Redesigning a Minibinder Against a Cyanovirin-N Domain Protein

The target was a Cyanovirin-N domain-containing protein from Hypocreomycetidae, possibly shown here as only one of its domains. The family takes its name from a sugar-binding protein of cyanobacteria. Every structure and every binding outcome below was computed, and none was measured in a laboratory.

Target sequence: MRFVITLLPFILPVLASDHKACDCQINDGNGWKYDWQLTFNVCADNYEKTAEYDNGAGRCIANPHVRLDGNRFYGNCKNLAQKGWYPVVNGAVDTTQPKIYAKQGGSGCYN

The starting design was a minibinder of 88 residues.

Starting design: MKELKERLEKVFSKFPEVKVKVEDEENAPFGLVLTVELKEPDGSLRPYFFTANKEGKGLKFFEAFLRENGLDELADEVKKVREEVEKQ

Modelled complex:
């Protein structure tokens, strides 16, 4: 009966960052621009079992009953943009090609 | 694709107060990128991006976002375009 107090902190953080779909963006000094291949790479690398990249919508979409943490998605886009990502060829990440890099990575999330 | 882009541009021209555009995206599995710029609480403008293919897939995310941000009339017009292309 002494465990009721933990519910309040648990609820607030979850409500602040949960989303159905997210994408990655890059900025090379000329403003933020959506990047579909970075989005695909992040979705495949970081969300293999919890989300799928939707070719029609161009974003990483959470599986049924799953939500994406917006702050974590942002970090994944930022980190991969700096480390470099691979082109997507025939629906798959193609590691035989040179990596692509960006000065800044970021994200947008949607419900 | 050219037809969907042109229909969306016609819709957007009805809302000159909204900073919205649609552009081709070659070499992508979709084909169109839609951009809307909204004023953030701190006063800055922030771009938001959406995609669509020739069958209109993806437009539902754009419509939902527009409604969440009080742009219901624009969302309704986008929905009409989406429903027209879904019948084809």
């Amino acid at each position: 009966m002494r465990f009721v107090i933990t519910l309040l902190p648990f609820i607030l953080p979850v409500l602040a960052s949960d989303h159905k779909a997210c994408d990655c963006q890059i900025n090379d000094g000329n403003g933020w621009k959506y990047d579909w291949q970075l989005t695909f790479n992040v979705c495949a690398d970081n969300y293999e079992k919890t989300a799928e990249y939707d070719n029609g919508a161009g974003r990483c979409i959470a599986n049924p009953h799953v939500r994406l943490d917006g702050n974590r998605f942002y970090g994944n886009c930022k980190n991969l943009a700096q480390k470099g990502w691979y082109p997507v060829v025939n629906g798959a990440v193609d590691t035989t090609q040179p990596k692509i890099y960006a000065k800044q990575g970021g994200s947008g999330c949607y419900n | 694709m050219k037809e969907l882009k042109e229909r969306l541009e016609k819709v957007f021209s009805k809302f000159p107060e909204v900073k919205v555009k649609v552009e081709d995206e070659e070499n992508a599995p979709f084909g169109l990128v839609l951009t809307v710029e909204l004023k953030e609480p701190d006063g800055s403008l922030r771009p938001y991006f959406f995609t669509a293919n020739k069958e209109g897939k993806g437009l539902k995310f754009f419509e939902a976002f527009l409604r969440e941000n009080g742009l219901d009339e624009l969302a309704d017009e986008v929905k009409k375009v989406r429903e027209e292309v879904e019948k084809q």

In the starting model, the binder met the target through three regions. The first was a loop in which A28, P29 and F30 lay against the target's W36, with V33 on the following strand touching the target's Y34. The second was the binder's third strand. There F49 sat among the target's Q25, W32, K33 and Y34 while its backbone hydrogen-bonded to R59 and Y110, F50 touched Y110, and the side chain of T51 hydrogen-bonded to the backbone of A57 and G58. Just before that strand, the side chain of R46 reached the backbone of S107. The third region was the binder's second helix, where K57 formed a salt bridge with the target's D54, and F61 and F65 added hydrophobic contacts. Each mutant below was built on the incumbent, the best design up to that point.

1. The first mutant carried E25->R, N27->G and F49->L, and it was a poorer predicted binder than the starting design. E25 and N27, both in the loop, had only grazed the target's W36. F49, on strand 3, had much more to lose: its ring lay against the target's Q25, W32, K33 and Y34. The model gave no reliable placement for the mutant, so its new contacts are unknown. Leucine has no aromatic ring, which may have suited this tyrosine- and tryptophan-lined site less well. The incumbent was unchanged.

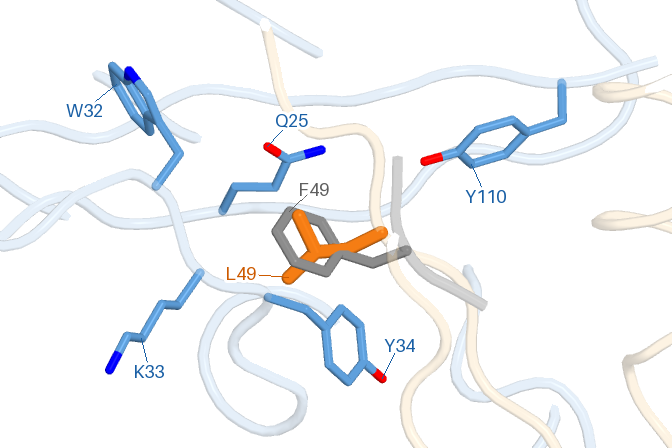
Close-up of F49->L with the target's Q25, W32, K33, Y34 and Y110; the old side chain is gray, the new one orange and the target's residues blue. Dashes in these pictures mark polar contacts in a single prediction; some don't hold up in repeat predictions, and the text doesn't count them.

2. The next mutant joined P29->T, F50->E and N53->K, and its predicted binding was weaker. In the incumbent, P29 rested on the target's W36 and N55, F50 on strand 3 touched Y110, and N53 in the loop beyond met G56. No dependable pose was found for the mutant. Glutamate swapped an aromatic ring for a negative charge beside Y110, a probable handicap, though the three substitutions could not be separated. None was kept.

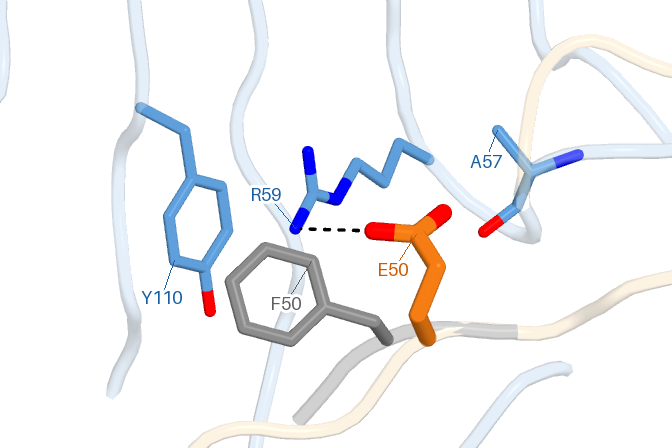
Close-up of F50->E with the target's A57, R59 and Y110.

3. A28->S, Y48->R and E55->S were made together, and the mutant was expected to enhance affinity. S28 kept its predecessor's contact with the target's W36. On strand 3, Y48 had only grazed Y110, whereas R48 made a fuller contact; arginine's long side chain may have suited that neighbor. Position 55, in a loop, had no steady contact before or after. The gain came despite losses elsewhere, including the salt bridge between K57 and the target's D54, while T51 gained a hydrogen bond to the backbone of G56. All three substitutions were carried forward in the new incumbent.

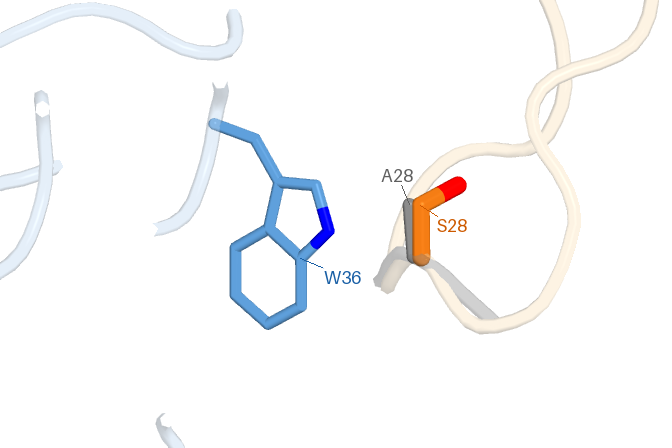
Close-up of A28->S with the target's W36.

4. With S28->L and F49->M, predicted binding was far weaker. S28 had touched the target's W36, and F49 had lain against Q25, K33 and Y34 while its backbone bonded to R59 and Y110. The mutant's pose could not be trusted, so it is unclear which contacts survived. Methionine, like leucine before it, is hydrophobic but not aromatic, and that may have counted against it at position 49. The incumbent stood.

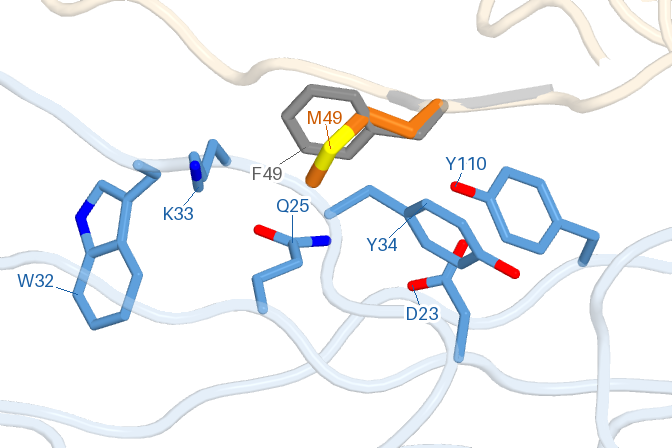
Close-up of F49->M, with the mutant laid onto the earlier design's pose, and the target's D23, Q25, W32, K33, Y34 and Y110.

5. P29->F, F50->S and E68->D came next, and the mutant was a much poorer predicted binder. P29 had touched the target's W36 and N55, and F50 had touched R59 and Y110; E68, on helix 2, had no steady contact. Again the model settled on no convincing arrangement. Serine is small and polar, so it probably could not replace the hydrophobic surface F50 had offered, but the large side chain brought in at position 29 may have mattered too. The incumbent was retained.

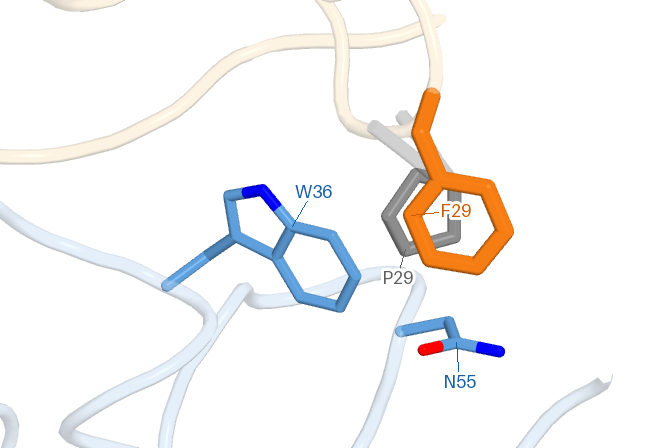
Close-up of P29->F with the target's W36 and N55.

6. The mutant with E25->P, N27->Y and K57->L had about the same predicted binding as the incumbent, which therefore stayed in place. P25 lost E25's contact with the target's W36, while the backbone of Y27 gained a hydrogen bond to that residue. On helix 2, K57 had been touching G56, without its original salt bridge, and L57 touched A57 instead. The whole pose moved: N53 recovered its contact with G56 and bonded to its backbone, but S28 lost W36 and V33 lost Y34. These gains and losses may have roughly offset one another.

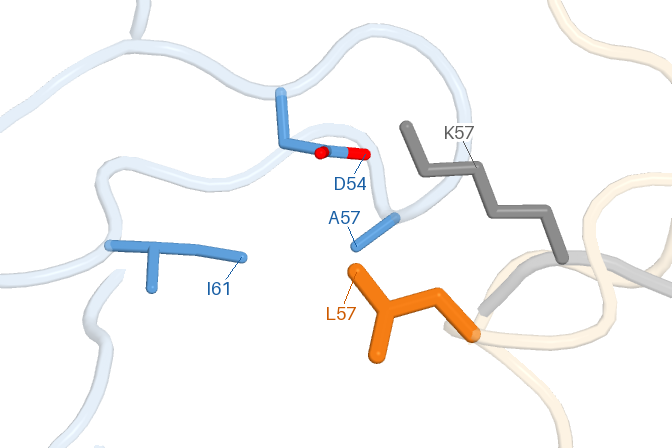
Close-up of K57->L, with the old binder laid onto the new pose, and the target's D54, A57 and I61.

7. F30->A, F61->D and E86->K were combined, and predicted binding was stronger. F30, in the loop, had lain against the target's Y34 and W36; the small A30 only grazed N55 and G58. On helix 2, F61 had touched A57, and D61 instead formed a salt bridge with R59, a pairing of opposite charges that may have helped. Position 86, on helix 3, touched nothing steadily. The pose shifted as well, restoring the salt bridge between K57 and the target's D54 and adding a hydrogen bond from N53 to the backbone of G56. All three substitutions entered the new incumbent, with their separate shares unknown.

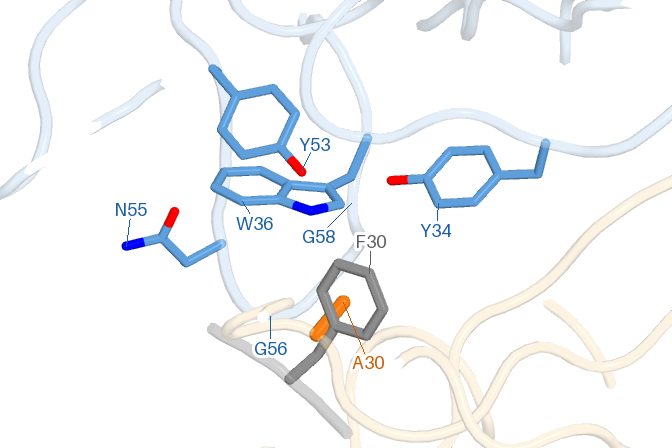
Close-up of F30->A with the target's Y34, W36, Y53, N55, G56 and G58.

8. F15->Y, L45->E and V85->L gave a better predicted binder. F15 and L45 were in loops and V85 was on helix 3, and none had a steady contact with the target before or after the change. The contacts therefore do not explain the gain. All three substitutions were carried forward.

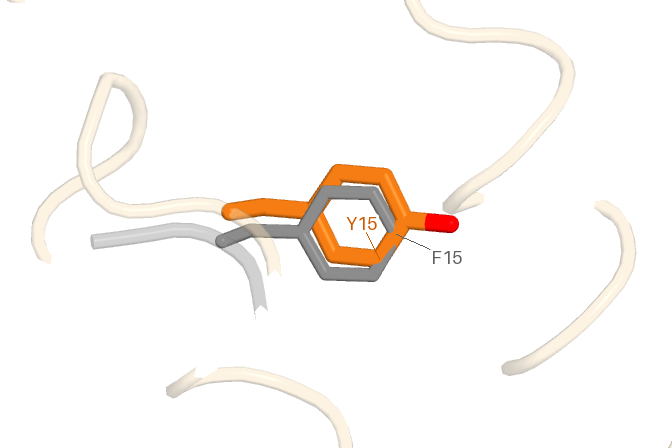
Close-up of F15->Y, with no target residue close enough to be drawn.

9. N27->S, V33->L and R46->L followed, and the mutant was expected to reduce affinity. S27 grazed the target's W36 just as N27 had, and L33 kept V33's contact with Y34. The clear difference lay at position 46, where the arginine side chain had hydrogen-bonded to the backbone of S107. Leucine's side chain cannot form such a bond, and L46 merely grazed W32. That loss is a plausible reason for the result, though not an isolated one. The incumbent did not change.

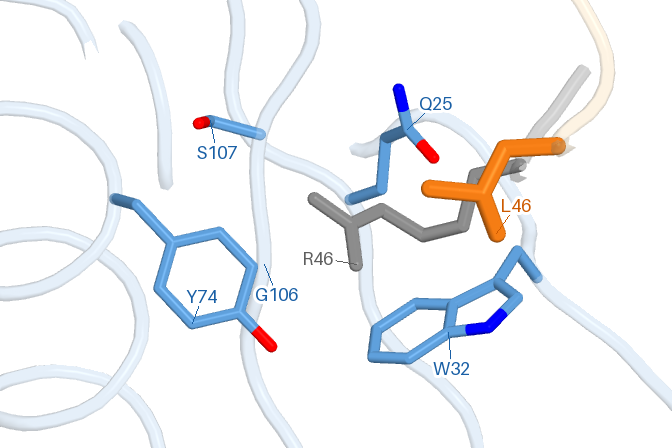
Close-up of R46->L with the target's Q25, W32, Y74, G106 and S107.

10. P29->S and K57->E were paired, and predicted binding was far weaker. P29 had touched the target's W36 and N55. K57 had formed a salt bridge with D54 while also lying against G56 and A57. The mutant had no trustworthy pose, but glutamate's negative charge could not have paired with the equally negative D54, which probably hurt. The incumbent remained.

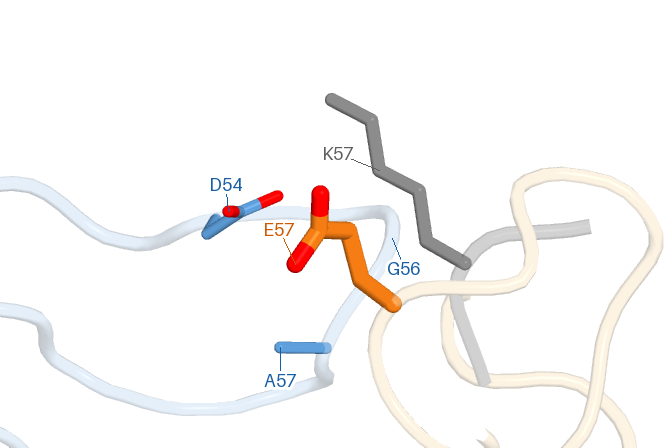
Close-up of K57->E with the target's D54, G56 and A57.

11. The substitutions P29->V, P47->N and D61->Q produced a much poorer predicted binder. V29 still touched the target's W36 and N55, so lost contact there does not account for the drop. N47, in the loop before strand 3, grazed W32 but no longer Q25. Q61 kept a hydrogen bond to R59 but, being uncharged, gave up the salt bridge, which may have contributed. The pose also shifted, and the incumbent was kept.

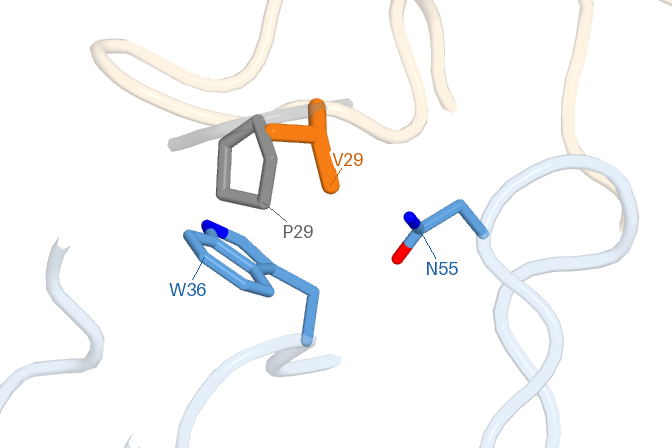
Close-up of P29->V with the target's W36 and N55.

12. P29->K, F49->Y and S55->P were tested as a set, and the mutant was expected to reduce affinity greatly. P29 had met the target's W36 and N55, F49 had met Q25, K33 and Y34, and S55 had only brushed G56. No believable pose emerged. Tyrosine kept the aromatic ring at position 49 but added a polar hydroxyl, which may have fitted poorly, though lysine at 29 or proline at 55 could equally have been to blame. Nothing was carried forward.

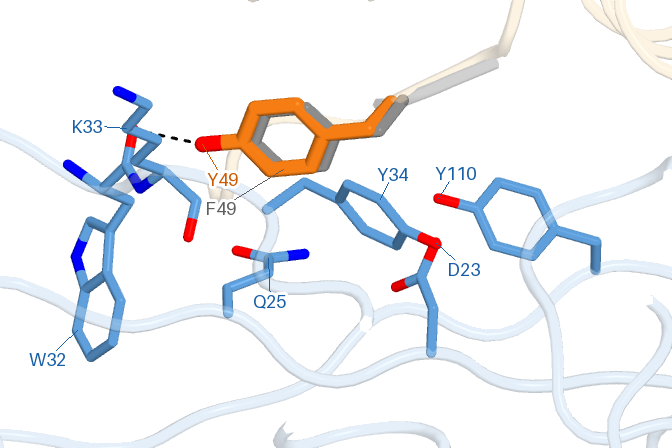
Close-up of F49->Y with the target's D23, Q25, W32, K33, Y34 and Y110.

13. The mutant with R46->N, T51->L and N53->L had far weaker predicted binding. All three original side chains had hydrogen-bonded to the target's backbone: R46 to S107, and T51 and N53 both to G56. The model offered no reliable pose for the replacement. Leucine side chains cannot hydrogen-bond, so two of these links were probably lost outright. The incumbent was untouched.

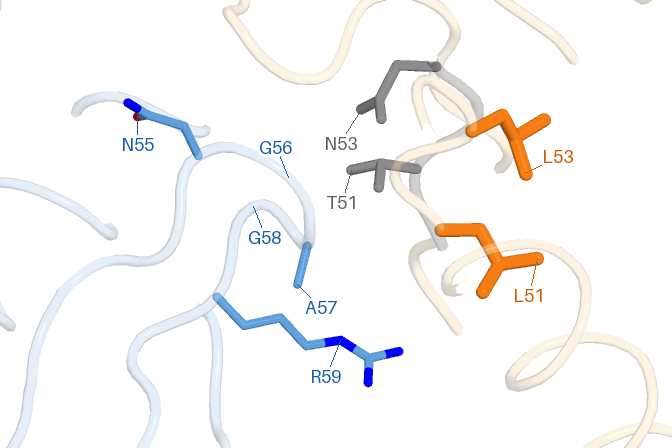
Close-up of T51->L and N53->L with the target's N55, G56, A57, G58 and R59.

14. E25->V and K57->E were introduced together, and the result was a much poorer predicted binder. V25 only grazed the target's W36, which E25 had touched more fully. This time the pose was usable, and it showed E57 still against G56 and A57 but without the contact and salt bridge to D54. Loss of that attraction between opposite charges was a likely contributor. The incumbent held.

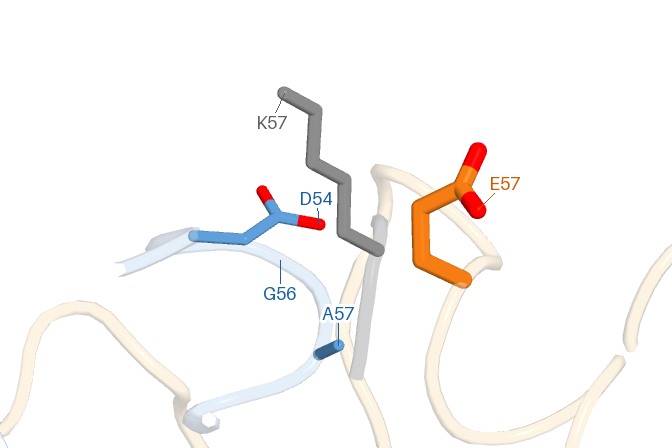
Close-up of K57->E with the target's D54, G56 and A57.

15. D24->P and A30->V were made next, and predicted binding was stronger. P24, on strand 1, had no steady contact with the target, as was true of D24. In the loop, A30 had only grazed N55, while the larger V30 brushed Y34, W36, Y53, N55 and G58. Neighboring E25 also gained a contact with Y34 and a side-chain hydrogen bond to the backbone of W36. The added hydrophobic bulk may have helped, but the two substitutions were not separated. Both joined the incumbent.

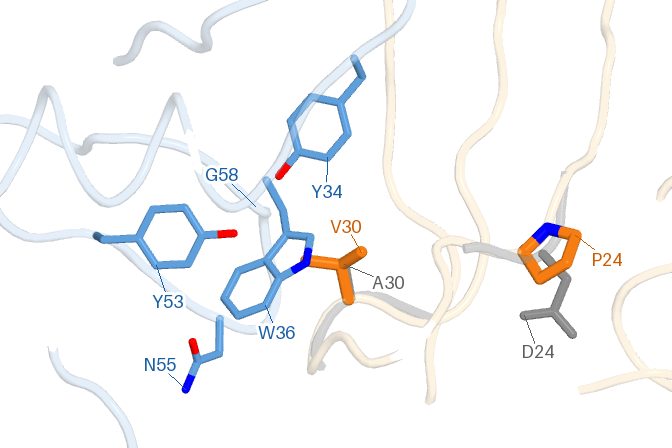
Close-up of A30->V and D24->P with the target's Y34, W36, Y53, N55 and G58.

16. V33->I, N53->E and K57->M were combined, and the mutant had far weaker predicted binding. V33 had touched the target's Y34, N53 had bonded to the backbone of G56, and K57 had paired with D54. No firm pose was obtained. Methionine carries no charge to pair with D54, a probable cost, while the other two changes may have added to it. The incumbent carried on.

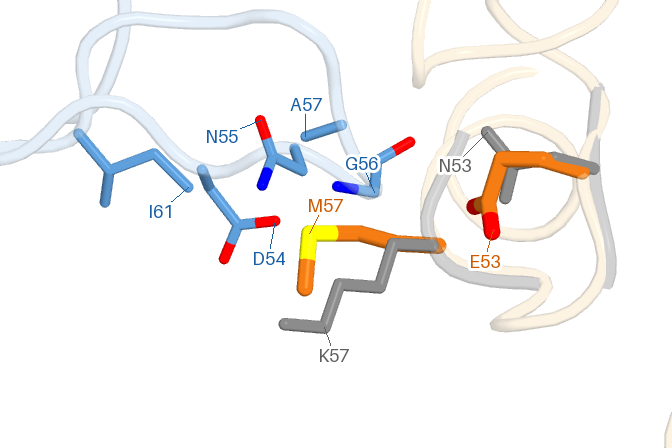
Close-up of K57->M and N53->E with the target's D54, N55, G56, A57 and I61.

17. S28->N, R46->G and F49->Y gave a much poorer predicted binder. N28 kept the contact with the target's W36, and Y49 kept most of F49's contacts, its side chain even gaining a hydrogen bond to the backbone of W32. G46, by contrast, lost everything R46 had provided: hydrogen bonds to Q25 and to the backbone of S107, and contact with W32. With no side chain to reach the target, glycine was probably a large part of the problem. No substitution was kept.

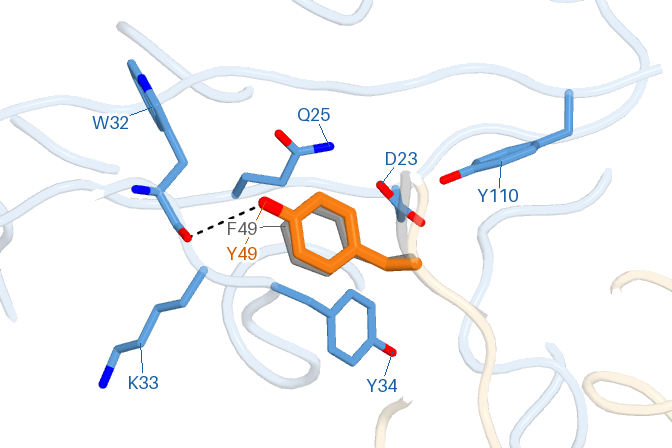
Close-up of F49->Y with the target's D23, Q25, W32, K33, Y34 and Y110.

18. P29->R and D61->A were joined, and affinity was expected to fall sharply. R29 lost the target's W36 and only grazed N55. A61 brushed R59 but could not form the salt bridge D61 had made, a likely cost. E25 also lost its contact with Y34 and its hydrogen bond to the backbone of W36. The incumbent was left as it was.

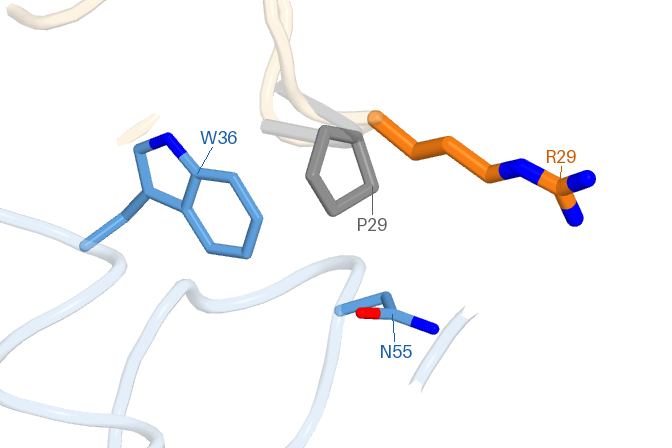
Close-up of P29->R with the target's W36 and N55.

19. The last mutant held V33->R, T51->M and S55->E, and its predicted binding was far weaker. R33 still touched the target's Y34 but lay near K33, and E55 lay near D54 even as it bonded to the backbone of G56. M51 touched Y34 and A57 but lost T51's hydrogen bonds to the backbone of G56 and A57. Placing like charges close together probably worked against the mutant. The incumbent survived unchanged.

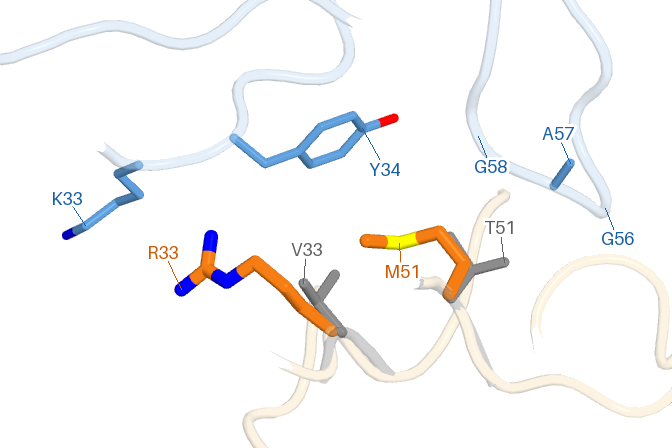
Close-up of T51->M and V33->R, with the old binder laid onto the new pose, and the target's K33, Y34, G56, A57 and G58.

The overall best design was therefore the incumbent formed by D24->P and A30->V, which also carried the substitutions kept earlier. It was a far better predicted binder than the starting design, and its modelled interface was confident.

Final design: MKELKERLEKVFSKYPEVKVKVEPEENSPVGLVLTVELKEPDGSERPRFFTANKSGKGLKDFEAFLRENGLDELADEVKKVREELKKQ

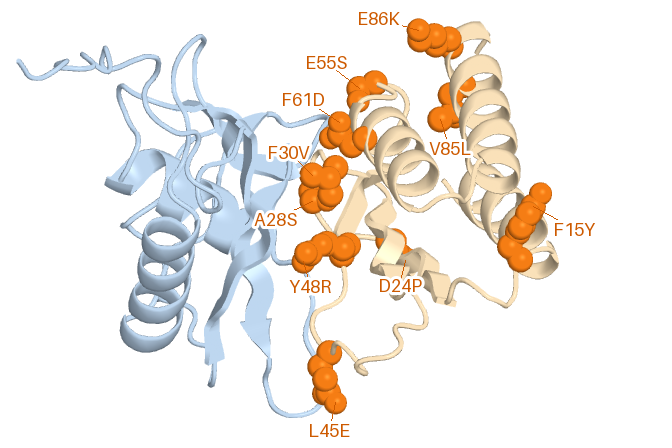
The whole final complex, with the target pale blue, the binder pale orange and the side chains that differ from the start shown as orange spheres.

What this target wanted from a binder, according to the predictions, was an aromatic anchor surrounded by well-placed polar and charged partners. The predictions favored phenylalanine at binder position 49, against the target's Q25, W32, K33 and Y34; leucine, methionine and tyrosine all appeared in weaker mutants. They also favored phenylalanine at 50, beside Y110, over glutamate or serine. Proline at 29, near W36 and N55, outlasted six replacements of varied size and charge, although the valine mutant showed that keeping those contacts was not enough.

Around this core, side chains able to hydrogen-bond to the target's backbone were favored: arginine at 46, threonine at 51 and asparagine at 53. On helix 2, lysine at 57 suited D54 and aspartate at 61 suited R59. Glutamate at 57 was best avoided, while leucine there had been roughly neutral in an earlier pose that lacked the salt bridge. A small hydrophobic residue served at 30, and valine at 33, facing Y34, was favored over leucine, isoleucine or arginine. New charges close to like charges on the target, as near K33 and D54, looked unwise.

These lessons keep a common doubt, because every mutant combined at least two substitutions and no single one was ever isolated. The gain from changes at positions 15, 45 and 85, far from any steady contact, was also a reminder that the interface did not explain everything.